Student: The target is a bacterial DNA-(apurinic or apyrimidinic site) lyase: MGPEPLSVDFTADYLHDALCGSKRSVKTALMDSRIVVGVGNIYANEALFHCGIAPQRPAGALSREEWKRVTESVIRVLQQAIRKGGTTLNDFRNGLGEPGFFQADLAVYDQEEQPCRRCGRPICRVVLQGRSTFYCPVCQK

The starting binder is an antibody Fv: VH: QVQLQQPGSELVRPGASVKLSCKASGYDLLFIGIHWVKQRPGQGLEWIGNIYAEYGNINYNEKFKRKATLTVDTSSNTAYMELSSLTSEDSAVYFCTVIKAGYWGQGTSVTVSS VL: DVVMTQTPLSLPVSLGDQASISCRSSQSLLGKSGKTRLHWYLQKPGQSPKLLIYKVSNRFSGVPDRFSGSGSGTDFTLKISRVEAEDLGVYFCSQQRIQPYTFGGGTKLEIK

Where does it sit?

Tutor: It is modelled across helices bearing Phe49, His50, Arg76, Lys84 and Phe101, and a stretch of loop and strand from Asp105 to Arg125. Numbering is sequential along each chain, with no antibody scheme; binder residues are marked VH or VL, and unmarked ones are the target's. All structures and binding changes here are computed, and none is confirmed by measurement.

Student: VH Ile99, in CDR-H3, has no stable target contact. What does VH Ile99Gly do to the interaction?

Tutor: Nothing notable; the predicted interaction holds. The glycine grazes Phe101 and Ala104, while VH Val98 leaves Asp105. The isoleucine seems dispensable, and the starting design remains the incumbent.

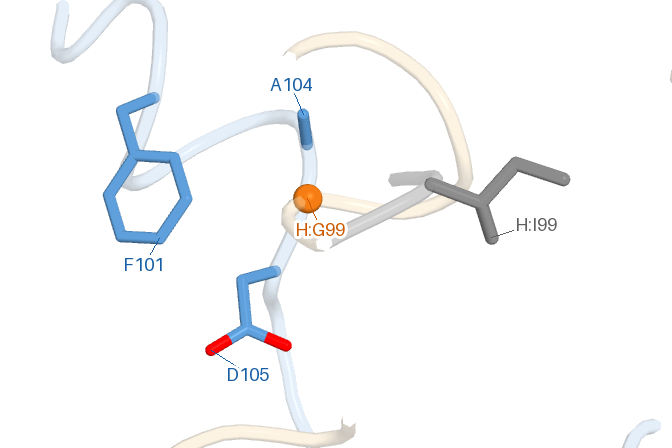
VH Ile99Gly near Phe101, Ala104 and Asp105, with the old binder overlaid on the new pose, the old side chain gray, the new orange and target residues blue. The close-ups each come from a single predicted structure, whose polar contacts are dashed; some don't hold up in repeat predictions, and the text doesn't count them.

Student: VL Arg59, in CDR-L2, also lacks a stable contact. True or false: VL Arg59Pro would outperform the incumbent.

Tutor: False, the two are predicted to tie. Proline makes no contact either, which probably explains it, and is not kept.

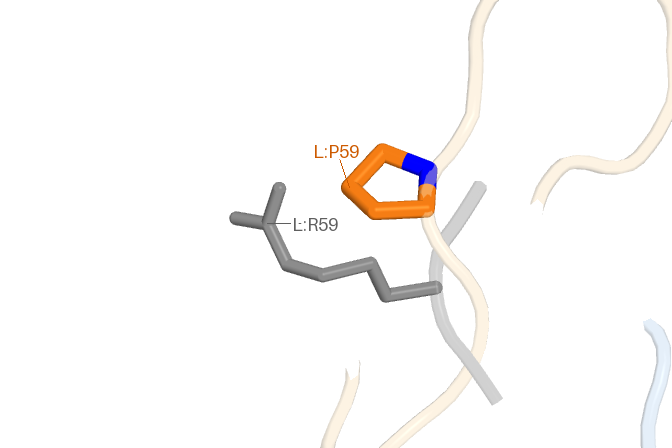
VL Arg59Pro, with no target residue close enough to draw.

Student: VL Gln99, in CDR-L3, only brushes Pro115. Will VL Gln99Ile let the binder engage more strongly?

Tutor: Yes, more strongly, by prediction. Isoleucine packs against Pro115, and a nonpolar side chain plausibly suits that ring better than an amide does. This becomes the incumbent.

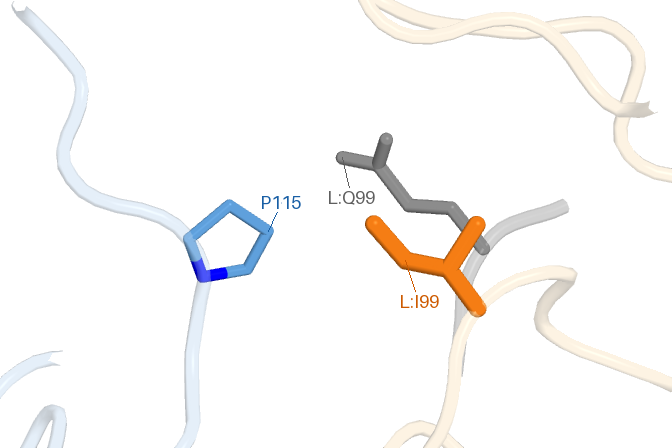
VL Gln99Ile beside Pro115.

Student: VH Asn57, in CDR-H2, lies against Arg117 and Arg118, while VH Gly102 has no stable contact. Is VH Asn57Arg with VH Gly102Ser a gain-of-affinity pair?

Tutor: Yes, predicted affinity improves, and both are carried forward. The arginine lies along Arg117, Cys119 and Gly120; the serine makes no lasting contact. Longer reach may outweigh the nearby positive charge, though neither substitution is isolated.

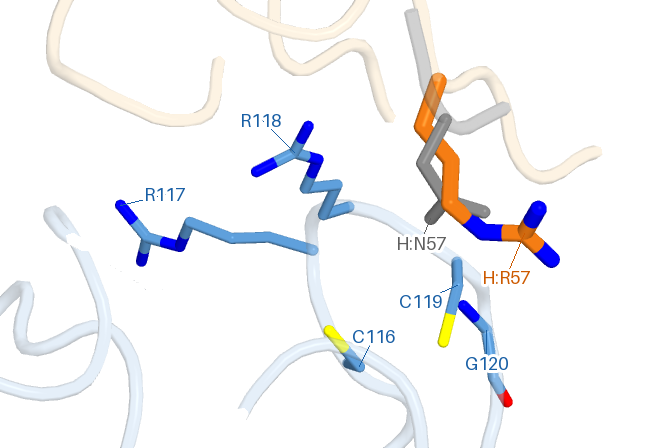
VH Asn57Arg with Cys116, Arg117, Arg118, Cys119 and Gly120.

Student: Now VH Leu29Val, VH Leu30Ile, VH Ile99Gly and VL Tyr54Arg, all at positions without stable contacts in the incumbent. Better, worse or tie?

Tutor: Better, as computed, so all four stay. Only the glycine reaches the target, skimming Phe101, Ala104 and Asp105. VH Arg57 gains a hydrogen bond to the Cys119 backbone, and VH Lys100 trades its bond with Gln111 for one to the Leu106 backbone. The loops may settle differently, but the glycine alone tied earlier, so no single substitution earns the credit.

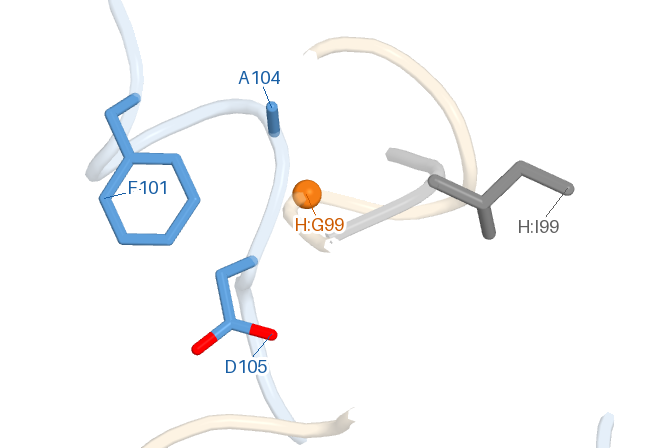
VH Ile99Gly near Phe101, Ala104 and Asp105, with the old binder overlaid on the new pose.

Student: VH Gly26 grazes Arg83, VH Phe31 packs against Arg76 and Gln80, VH Ile32 meets Phe101 and Asp105, and VH Arg57 holds the Cys119 region. What do VH Gly26Arg, Phe31Met, Ile32Leu and Arg57Val together do to affinity?

Tutor: They lower predicted affinity sharply. VH Arg26 finds no partner, methionine keeps only Gln80, and leucine only Phe101. Valine touches Arg117 and Arg118 but cannot make the hydrogen bond to Cys119. These losses probably add up, and the incumbent stands.

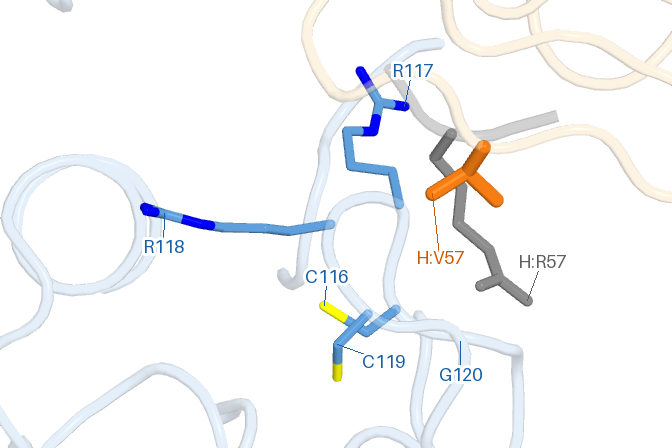
VH Arg57Val with Cys116, Arg117, Arg118, Cys119 and Gly120.

Student: Neither VL Ile98 nor VL Pro100, in CDR-L3, has a stable contact. Say what VL Ile98Gly with VL Pro100Glu does to the interaction.

Tutor: The modelled interaction holds, and neither is kept. The glycine backbone hydrogen-bonds to Gln114, the glutamate stays free, and VL Ser33 gains bonds to Glu113. Meanwhile VH Arg57 loses Cys119 and VH Tyr55 loses Phe49, so gains and losses may cancel.

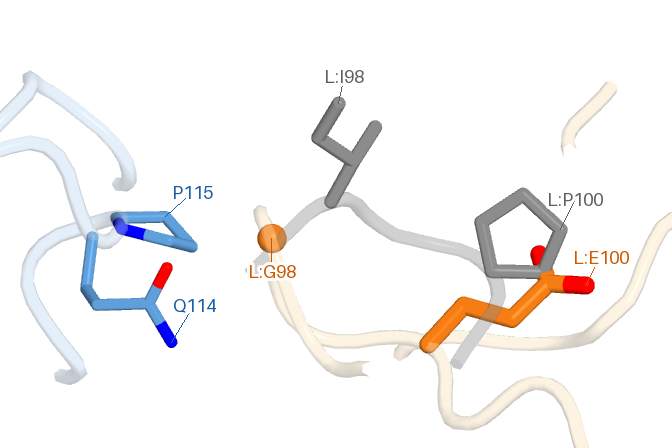
VL Ile98Gly and VL Pro100Glu near Gln114 and Pro115.

Student: True or false: VL Ile98Gly alone, removing that unengaged side chain, would beat the incumbent.

Tutor: False, a tie is expected. This time the glycine forms no bond to Gln114, so that bond apparently depends on context. The isoleucine stays.

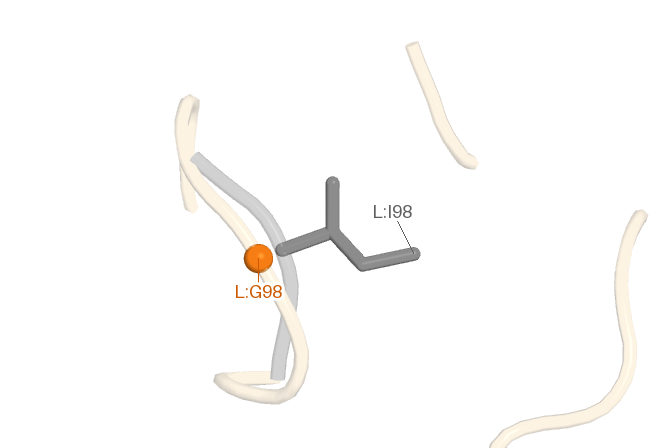
VL Ile98Gly, with no target residue near enough to show.

Student: VH Tyr27 rests against Lys84 and Phe101. VL Arg37 hydrogen-bonds to the backbone of Asp110 and Glu112 and packs against Gln111 and Gln114. Will VH Tyr27Asp with VL Arg37Asn strengthen engagement?

Tutor: No, predicted binding weakens, so the pair is dropped. Aspartate forms a salt bridge with Lys84 but gives up Phe101, and the short asparagine merely brushes Gln114. The new charge pair seems not to repay the lost packing and backbone bonds.

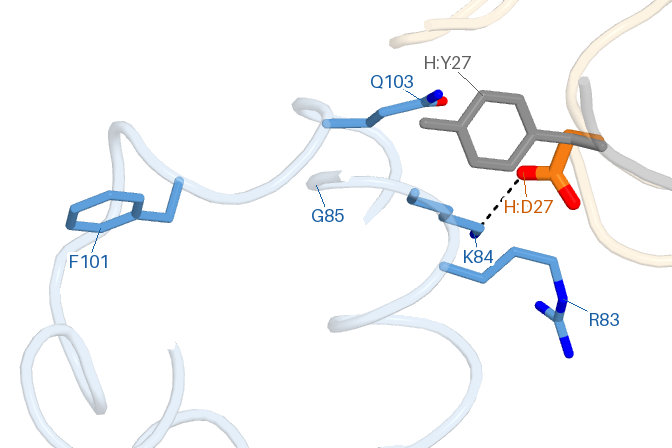
VH Tyr27Asp with Arg83, Lys84, Gly85, Phe101 and Gln103.

Student: VL Tyr101 hydrogen-bonds to Gln114. Is VL Tyr101Val a gain-of-affinity substitution?

Tutor: No, computed affinity is about unchanged, and tyrosine stays. Valine loses the contact, perhaps cheaply because other VL residues also hold Gln114.

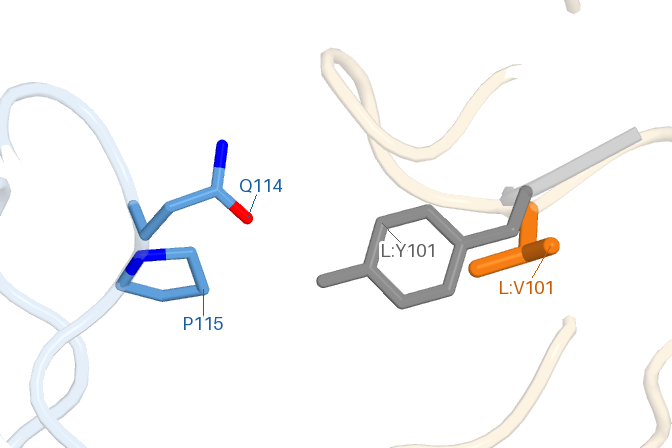
VL Tyr101Val near Gln114 and Pro115.

Student: VH Tyr55 packs against Phe49, Arg117 and Arg118 and hydrogen-bonds to His50 and Arg118. VH Tyr103 touches Phe101, VH Gly99 skims Phe101, Ala104 and Asp105, and VL Gly31 grazes Glu113. How would you tag VH Tyr55Arg, Gly99Tyr and Tyr103Gln with VL Gly31Ser: better, worse or tie?

Tutor: Worse, by a large predicted margin, so none is kept. VH Arg55 retains only Arg118, placing like charges together. VH Tyr99 packs against Asp105 and VL Ser31 brushes Glu112 and Glu113, but VH Gln103, Tyr27 and Ile32 all lose Phe101. VH Glu54 also switches from Arg76 to Arg118. Repulsion and lost aromatic packing are plausible causes.

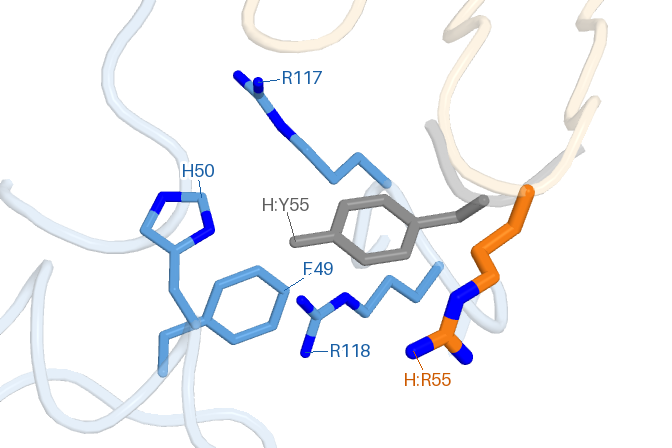
VH Tyr55Arg with Phe49, His50, Arg117 and Arg118.

Student: VL Arg97 has a salt bridge to Glu113 and a backbone bond to Gln114. VH Gly99 and Ser102 lightly touch the Ala104 area, and VL Arg54 has no stable contact. What does VL Arg97His do to affinity alongside the reversions VH Gly99Ile, VH Ser102Gly and VL Arg54Tyr?

Tutor: The set lowers it in the prediction and is discarded. Histidine keeps the backbone bond without the salt bridge, the reverted residues make no lasting contacts, and VH Lys100 loses Leu106. Either loss could contribute.

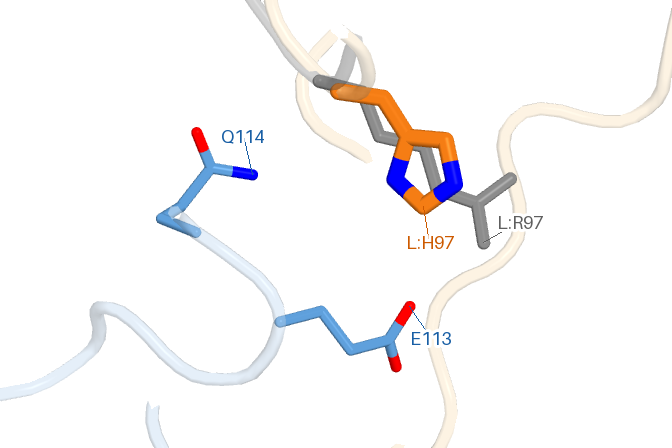
VL Arg97His beside Glu113 and Gln114.

Student: In CDR-L1, VL Lys32 packs against Glu113 and bonds to it through the backbone, while VL Ser33 hydrogen-bonds to Glu112. What do VL Lys32His and Ser33Thr do to the interaction?

Tutor: Nothing notable is predicted, so the incumbent stays. Both retain those contacts, and threonine adds packing against Glu112 and Arg125. VL Lys35 and Arg37 gain salt bridges to Glu112 as VL Arg97 loses its bridge to Glu113, suggesting that this acidic patch accepts alternative pairings.

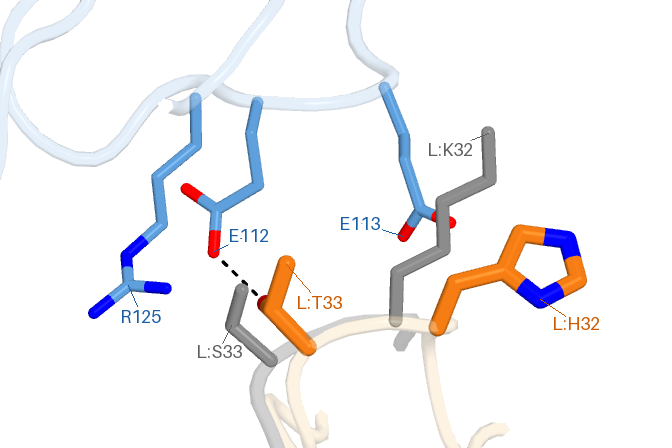
VL Ser33Thr and VL Lys32His with Glu112, Glu113 and Arg125.

Student: VH Glu54 forms a salt bridge with Arg76, and VH Gly99 skims Phe101, Ala104 and Asp105. True or false: VH Glu54Tyr with VH Gly99Met would outperform the incumbent.

Tutor: False, it is expected to underperform and is not kept. Tyrosine offers Arg76 a hydrogen bond without the opposite charge. Methionine finds no stable contact, and VH Lys100 again loses Leu106. Weaker charge pairing or a shifted CDR-H3 could be responsible.

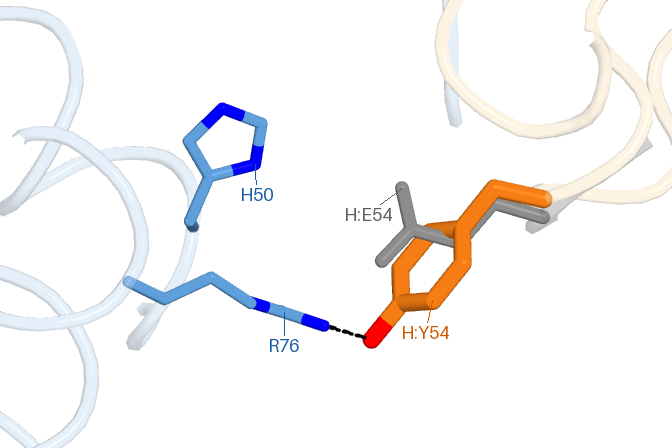
VH Glu54Tyr with His50 and Arg76.

Student: VH Ile32 meets Phe101 and Asp105, VH Tyr55 bonds to His50 and Arg118, VH Lys100 holds Leu106 and Gln111, and VL Gln96 has a backbone bond to Gln114. Will VH Ile32Leu, Tyr55Trp and Lys100Leu with VL Gln96Phe engage more strongly?

Tutor: No, less strongly in the model. Tryptophan preserves the packing against Phe49, Arg117 and Arg118 but loses the hydrogen bonds. VH Leu100 disengages, VH Leu32 only grazes Asp105 and Arg117, and VL Phe96 keeps the backbone bond. Hydrophobic bulk seems a poor replacement for these polar contacts, though the blame cannot be divided.

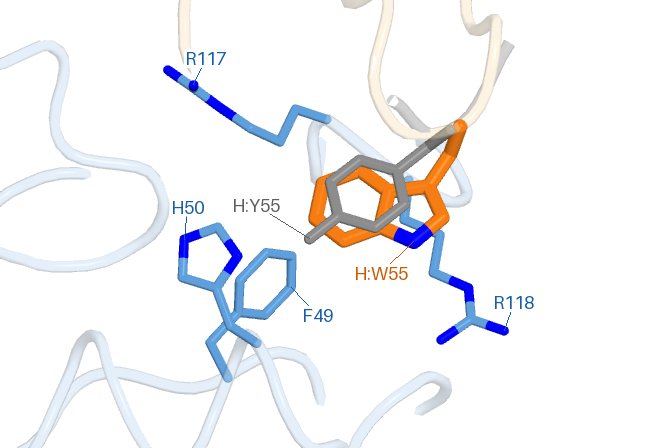
VH Tyr55Trp with Phe49, His50, Arg117 and Arg118.

Student: Which design is best overall?

Tutor: The incumbent, carrying VH Leu29Val, Leu30Ile, Asn57Arg, Ile99Gly and Gly102Ser with VL Tyr54Arg and Gln99Ile. It is predicted to bind far better than the start, with a confidently modelled interface: VH: QVQLQQPGSELVRPGASVKLSCKASGYDVIFIGIHWVKQRPGQGLEWIGNIYAEYGRINYNEKFKRKATLTVDTSSNTAYMELSSLTSEDSAVYFCTVGKASYWGQGTSVTVSS VL: DVVMTQTPLSLPVSLGDQASISCRSSQSLLGKSGKTRLHWYLQKPGQSPKLLIRKVSNRFSGVPDRFSGSGSGTDFTLKISRVEAEDLGVYFCSQQRIIPYTFGGGTKLEIK

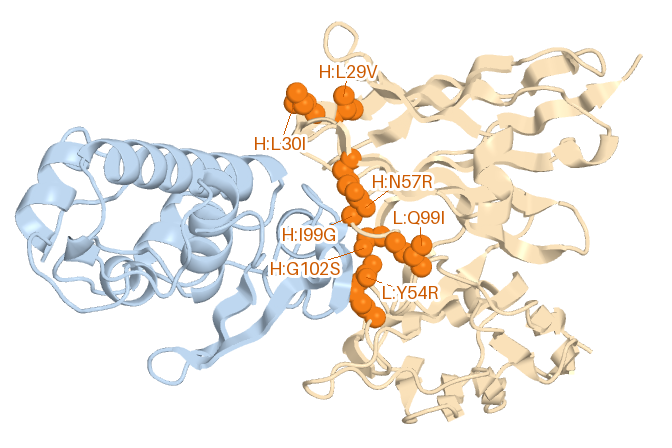
The final complex, with the target pale blue, the binder pale orange and side chains that differ from the start as orange spheres.

Student: So what does this target want from a binder?

Tutor: The predictions favor aromatic and nonpolar packing around Phe101, from VH Tyr27, Ile32 and Tyr103, and VH Phe31 against Arg76 and Gln80. In CDR-H2 they favor an acid at VH 54 facing Arg76, a tyrosine at VH 55 that both packs and hydrogen-bonds, and a long arginine at VH 57 reaching Cys119. CDR-H3 does best with glycine at VH 99 and lysine at VH 100, bonded to the Leu106 backbone.

The acidic stretch from Asp110 to Glu113 suits basic partners, notably VL Lys35, Arg37, Lys55 and Arg97. Isoleucine at VL 99 is the only gain shown in isolation, although its Pro115 contact is not a firm feature of the final model. VL 32, 33, 59, 98, 100 and 101 tolerate the substitutions tried.

The predictions argue against positive charge at VH 55, shortening VH Arg57 or VL Arg37, and giving up the packing around Phe101 or the salt bridge to Arg76. Those warnings come from combined substitutions, so each remains an inference.